Client: The target is BAG family molecular chaperone regulator 2, from Orobanchaceae: MKTLNPSPGNCRRNGVIGLGLLPDQGPSTINIKLSHGLNHYEVFVPFSSSFEMPDYVAGYLKSFVCRQIGLRPERHKLLFRGSEKEDDEDLLTAGLTDYCEVLLVEAEAFEKASHEEVESKGEEAVSQVRKEVDKLDQQVSSLQALVNRGIKVDDKEIIYLTEMLMRQLLILDGIEAEGEGRVKRKMEVRRVQSIVEILDAYKLRNFKLI

The starting minibinder is: MLEELKWILREMSPYLSESFRREAEDFVEDMEELLAEGRESLARDRIRGFKRMLDKALATGEDAANQ

Here is the predicted structure of the unmutated complex.
Amino acid sequence: MKTLNPSPGNCRRNGVIGLGLLPDQGPSTINIKLSHGLNHYEVFVPFSSSFEMPDYVAGYLKSFVCRQIGLRPERHKLLFRGSEKEDDEDLLTAGLTDYCEVLLVEAEAFEKASHEEVESKGEEAVSQVRKEVDKLDQQVSSLQALVNRGIKVDDKEIIYLTEMLMRQLLILDGIEAEGEGRVKRKMEVRRVQSIVEILDAYKLRNFKLI
Amino acid sequence: MLEELKWILREMSPYLSESFRREAEDFVEDMEELLAEGRESLARDRIRGFKRMLDKALATGEDAANQ
Repeated sequence: MKTLNPSPGNCRRNGVIGLGLLPDQGPSTINIKLSHGLNHYEVFVPFSSSFEMPDYVAGYLKSFVCRQIGLRPERHKLLFRGSEKEDDEDLLTAGLTDYCEVLLVEAEAFEKASHEEVESKGEEAVSQVRKEVDKLDQQVSSLQALVNRGIKVDDKEIIYLTEMLMRQLLILDGIEAEGEGRVKRKMEVRRVQSIVEILDAYKLRNFKLI
Repeated sequence: MLEELKWILREMSPYLSESFRREAEDFVEDMEELLAEGRESLARDRIRGFKRMLDKALATGEDAANQ
């Protein structure tokens, strides 16, 4: 049912700082240093005494961190202190604490060549979307400069850019991706949604300026 | 509108590939997060687009991920 998923930005990739955002100020979170392939993330995992929080078994942690970065938990194994943890293992007993390192590795795949092809094609497709979103983001930045000077921006341009960005989200939703391609797709979805939110705010501001 | 999509996905589950079903589950969770954050308009637009993708997958007997 409901997870204690904090707001967007509950993780950072490769140590890039997101601490300027509103970190979860709840009763407790654990900062997990997550590694997958050559990439490193900081994941803030809620640790609550509520009845819905786990007796945190490895399966919960694996599912949470995988979802944060866009990986499929059933296709990964969680390693902690050099030992693979079964989904039902109690990580407190295993010594999980704040700032612990956790490694995700892919479980054995029975169609390695097919998986690598999907991963490579997904990464390329996301890269093409990223290039298009970069162009649109530049146009949004131009609008932002006008908004910052208190100038009413053209609603038609806001609608156009929103439509173009929503098309990119639809494209992203249709990309078949695995591994790193899937992580990149998730991150790009989040990025596009944040730009659309900015445009929605400008549209509301224009309505109020009338 | 999200609850309607969830119902459709459950009813149409036998006609969808496992890959599409897993992507749809992820999509539903993403939409629940948007709604919890109060981004209802964005969620509605995204759900509308996903429904078109679902309709296309059902009409061809294959989802887009299998092509």

Where does it sit?

Consultant: Its second and third helices lie against a mostly helical site. There the target offers basic Arg72, Arg182, Arg185 and Lys186, acidic Asp173, Glu197 and Asp200, and uncharged Met166, Leu169, Leu170 and Gln193. All structures and outcomes here are computed, not measured, and may be mistaken.

Client: What does Arg22 to Lys do, in the binder's second helix?

Consultant: It is expected to hurt. Arginine forms a salt bridge with target Glu74 and rests against target Arg72. Lysine keeps the charge but only touches Glu74, and the pose shifts. The start remains our reference, the best design so far.

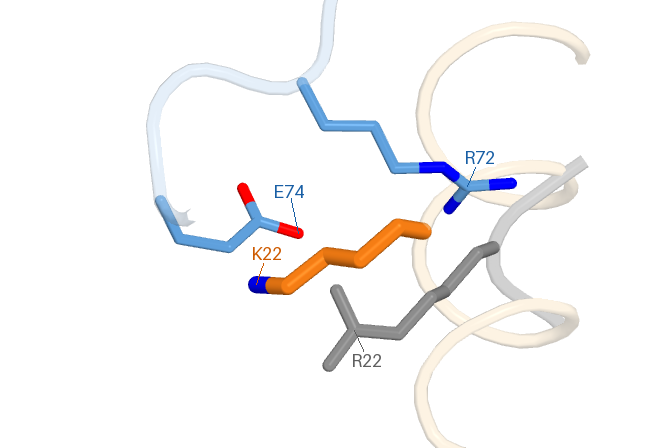
Arg22 to Lys, with the old side chain gray, the new one orange, and target Arg72 and Glu74 blue. Here and below, any dashes link polar atoms that lie close in one sampled model; the discussion ignores those that don't recur across predictions.

Client: And Arg22 to His?

Consultant: The predicted effect is negative. Histidine hydrogen-bonds to target Arg72 but has no bridge to Glu74. Both replacements lose that bridge, which suggests it matters in this pose.

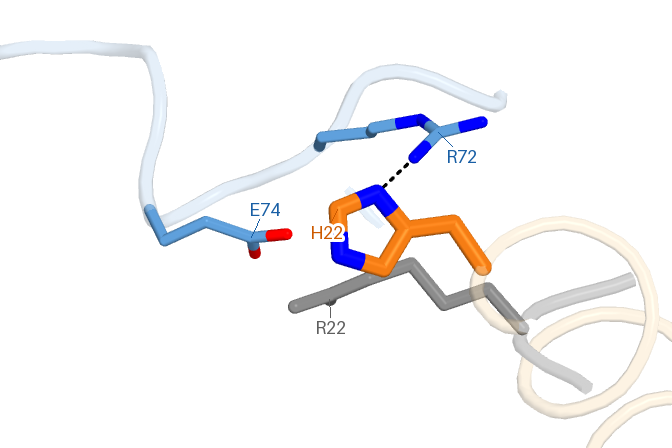
Arg22 to His, beside target Arg72 and Glu74.

Client: What about Arg39 to Asp, in the binder's loop?

Consultant: A large predicted loss. Arginine pairs with target Glu197, whereas the variant cannot be placed reliably. Swapping that attraction for repulsion between two acids is a plausible cause.

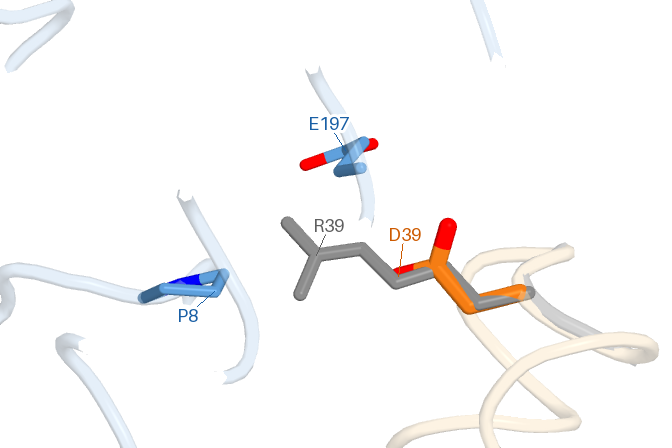
Arg39 to Asp, overlaid on the reference pose, with target Pro8 and Glu197.

Client: How does Glu23 to Gln fare, in the second helix?

Consultant: It is expected to help greatly, and becomes the reference. Glutamate bridges to target Arg72, Arg182 and Arg185. Neutral glutamine instead lies against target Glu176 and hydrogen-bonds to its backbone. The pose shifts: binder Asp26 picks up target Arg185, while binder Glu29 and Asp30 lose target Arg67. An amide can donate hydrogen bonds as well as accept them, which may suit this target loop.

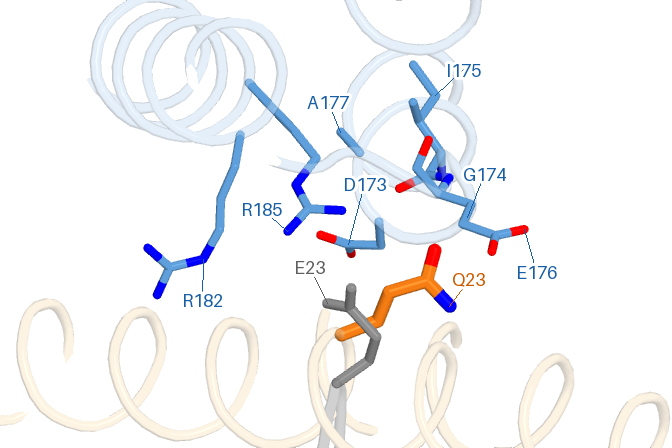
Glu23 to Gln, with target residues Asp173 through Ala177, Arg182 and Arg185.

Client: With Gln23 in place, what of Asp45 to Arg, in the third helix?

Consultant: This is predicted to stabilize the complex. Aspartate only grazes target Met166, while arginine, in a shifted pose, forms a salt bridge with target Asp200. Its length and positive charge probably both contribute. The reference now carries Gln23 and Arg45.

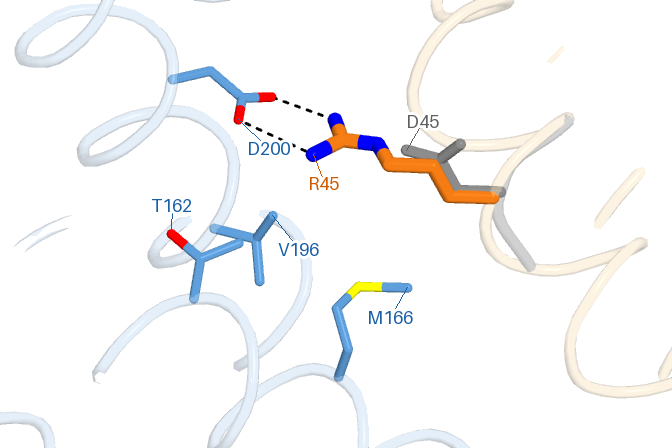
Asp45 to Arg, with the old binder overlaid on the new pose, near target Met166 and Asp200.

Client: And Asp26 to Glu, in the second helix?

Consultant: That variant is less likely to bind, by the model. Aspartate bridges to target Arg72, Arg182 and Arg185, and glutamate loses Arg72. With the charge unchanged, the extra length seems to fit this basic cluster less well.

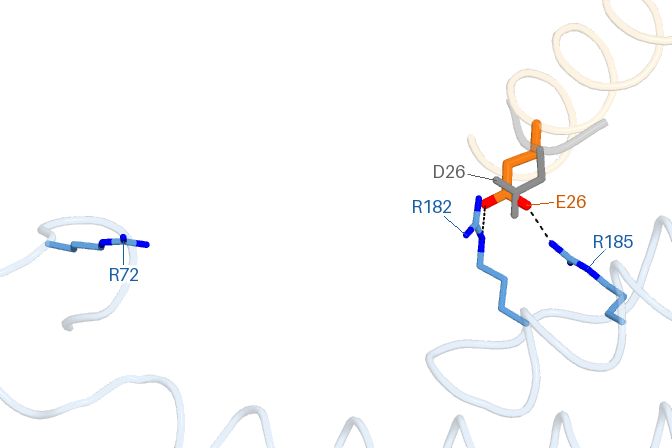
Asp26 to Glu, among target Arg72, Arg182 and Arg185.

Client: What happens with Asp30 to Gly, a turn further along?

Consultant: The predicted effect is about neutral, so the reference stays. Glycine gives up a salt bridge with target Lys186, but also removes a negative charge close to target Asp173. The two may cancel.

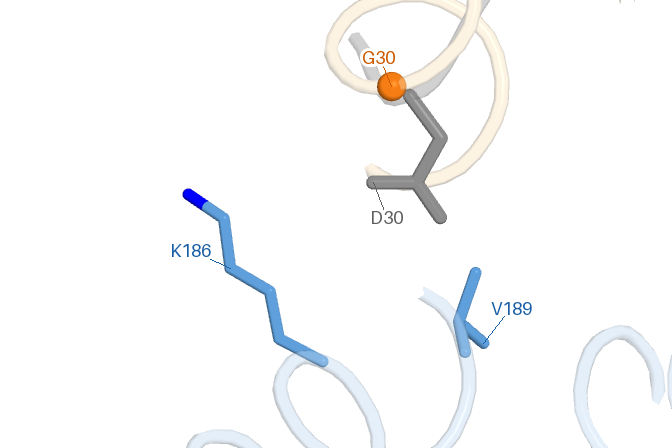
Asp30 to Gly, with target Lys186 and Val189.

Client: Leu34 to Ala, on the same helix?

Consultant: It is predicted to destabilize the complex substantially. Leucine sits against target Gln193, while alanine makes no lasting contact. The binder shifts and loses bridges to target Arg67 and Arg72, so leucine's bulk may help hold it in position.

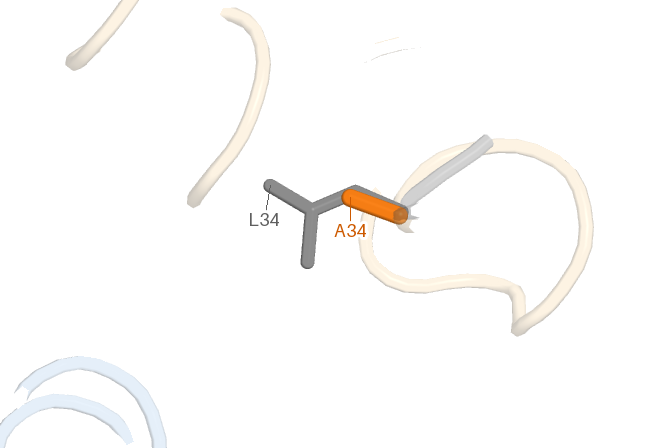
Leu34 to Ala, with the old binder overlaid on the new pose.

Client: How does the round with Phe50 to Arg go, in the third helix?

Consultant: The predicted effect is strongly negative. Phenylalanine lies against target Asp173. Arginine keeps that contact and adds a hydrogen bond to its backbone, yet the pose shifts and bridges to target Arg67 and Arg72 disappear. A flexible, charged chain apparently cannot stand in for the ring.

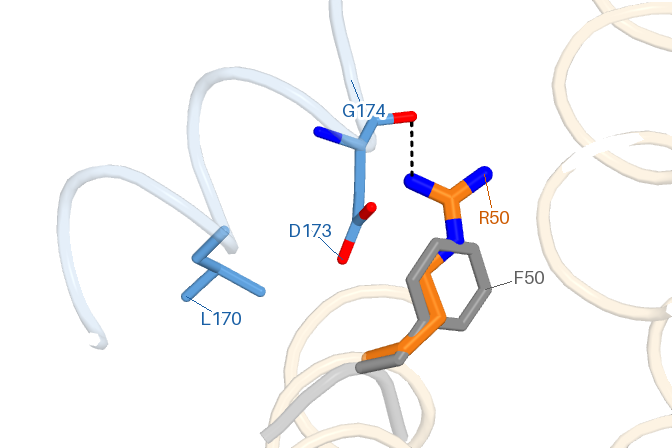
Phe50 to Arg, with the old binder overlaid on the new pose, by target Leu170, Asp173 and Gly174.

Client: And Met53 to Lys, further along that helix?

Consultant: Little change is expected, and the mutation is not kept. Methionine leans on target Leu170 and Asp173, while lysine hydrogen-bonds to the Leu170 backbone, perhaps an even trade.

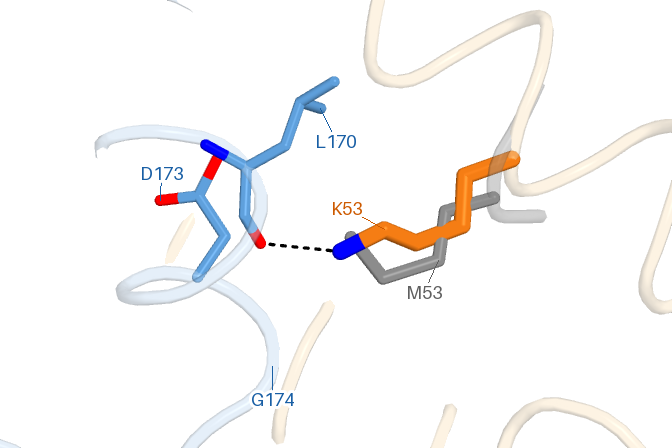
Met53 to Lys, near target Leu170, Asp173 and Gly174.

Client: What about Phe50 to Leu?

Consultant: By the model, it is far less likely to bind. Leucine only brushes target Leu170 and Asp173, and the pose moves. Taken with the arginine result, this suggests the position needs the ring's shape, beyond being hydrophobic.

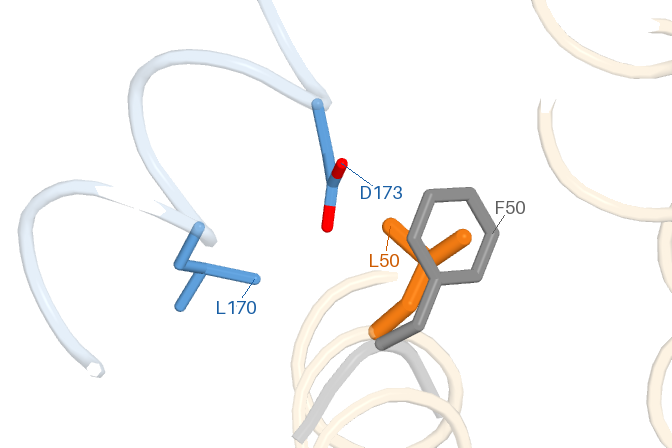
Phe50 to Leu, with the old binder overlaid on the new pose, beside target Leu170 and Asp173.

Client: And Leu34 to Ser?

Consultant: A large loss is predicted. Serine replaces leucine's packing against target Gln193 with a hydrogen bond, but the pose shifts and binder Asp30 loses target Lys186. As with alanine, the missing nonpolar bulk is the likely cause.

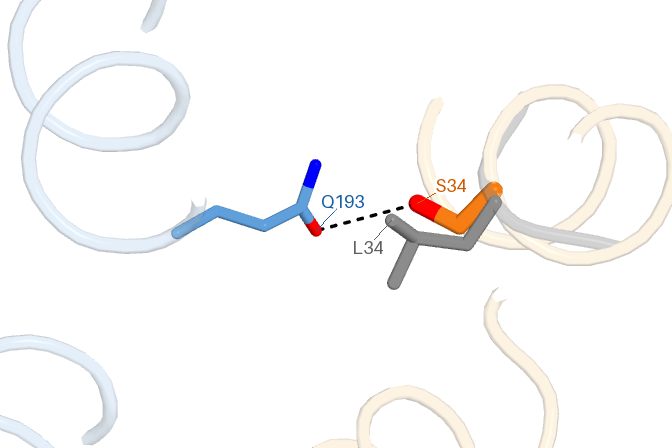
Leu34 to Ser, with the old binder overlaid on the new pose, next to target Gln193.

Client: What does Arg46 to Tyr do, in the third helix?

Consultant: It is expected to hurt badly. Arginine bridges to target Asp173, lies along Leu169 and Gln193, and hydrogen-bonds to Gln193. Tyrosine keeps only the Gln193 contacts, in a shifted pose. Losing the charge pair and the Leu169 packing probably explains it.

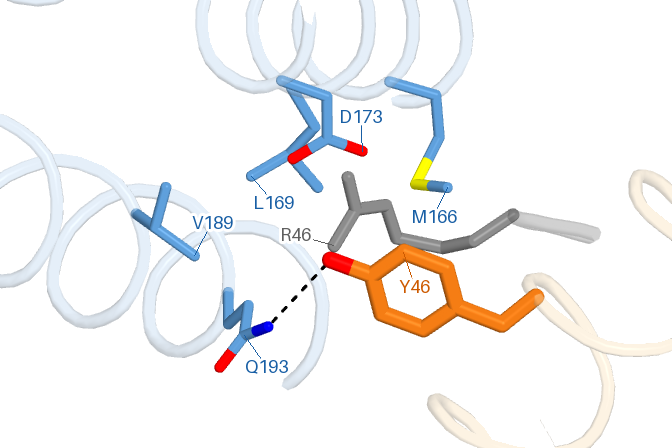
Arg46 to Tyr, with target Leu169, Asp173 and Gln193.

Client: How about Glu4 to Asn, in the first helix?

Consultant: Essentially no gain or loss is predicted, and the reference stands. Neither side chain has a stable contact with the target.

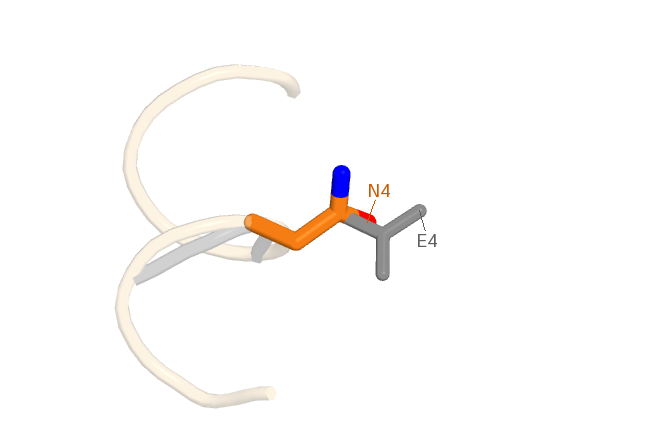
Glu4 to Asn on the binder.

Client: And Arg45 to Leu?

Consultant: This mutation is predicted to destabilize the complex severely. The bridge to target Asp200 goes, leucine hardly reaches target Met166 and Leu170, and the binder adopts a different pose. Aspartate also lacks that bridge, which supports it as the source of arginine's advantage.

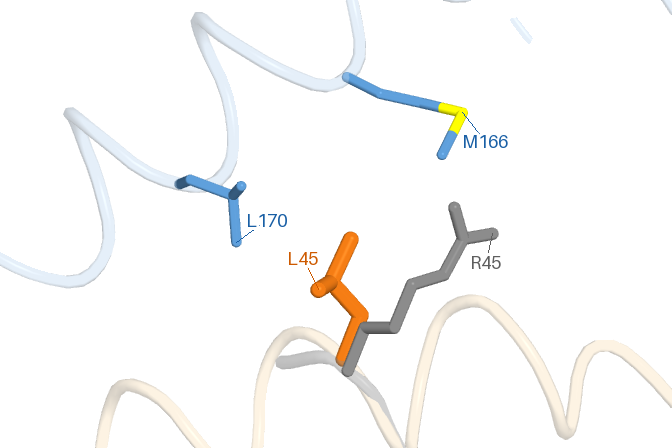
Arg45 to Leu, with the old binder overlaid on the new pose, near target Met166 and Leu170.

Client: Which design ranks best overall?

Consultant: The one combining Glu23 to Gln and Asp45 to Arg, with a confidently modelled interface and a large predicted gain over the start: MLEELKWILREMSPYLSESFRRQAEDFVEDMEELLAEGRESLARRRIRGFKRMLDKALATGEDAANQ

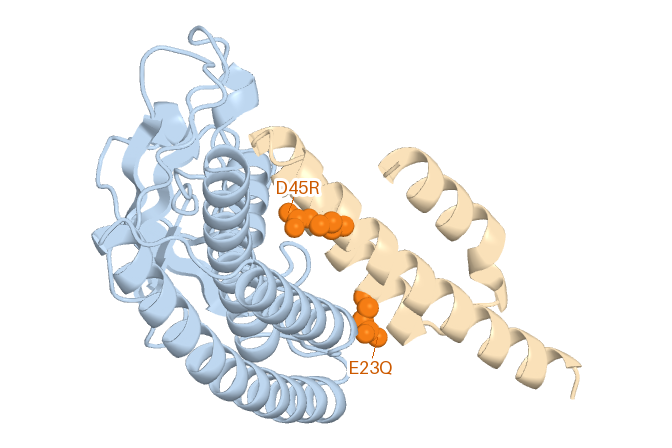
The whole complex, with the target pale blue, the binder pale orange, and binder Gln23 and Arg45 as orange spheres.

Client: So what does this target want from a binder?

Consultant: The predictions favor a neutral amide at binder position 23, near target Gly174, and a short acid at 26, facing the target's arginine cluster. They favor arginines at binder positions 39, 45 and 46, paired with target Glu197, Asp200 and Asp173 respectively. For packing, they favor a bulky leucine at 34 against target Gln193 and an aromatic ring at 50 against target Asp173. Binder Arg22 is preferred in the starting pose, though it has no steady contact in the final one.

Binder positions 4, 30 and 53 each tolerate the one replacement tried. The predictions argue against replacing those arginines, lengthening Asp26, shrinking Leu34 or removing the Phe50 ring, even when the substitute offers a new hydrogen bond.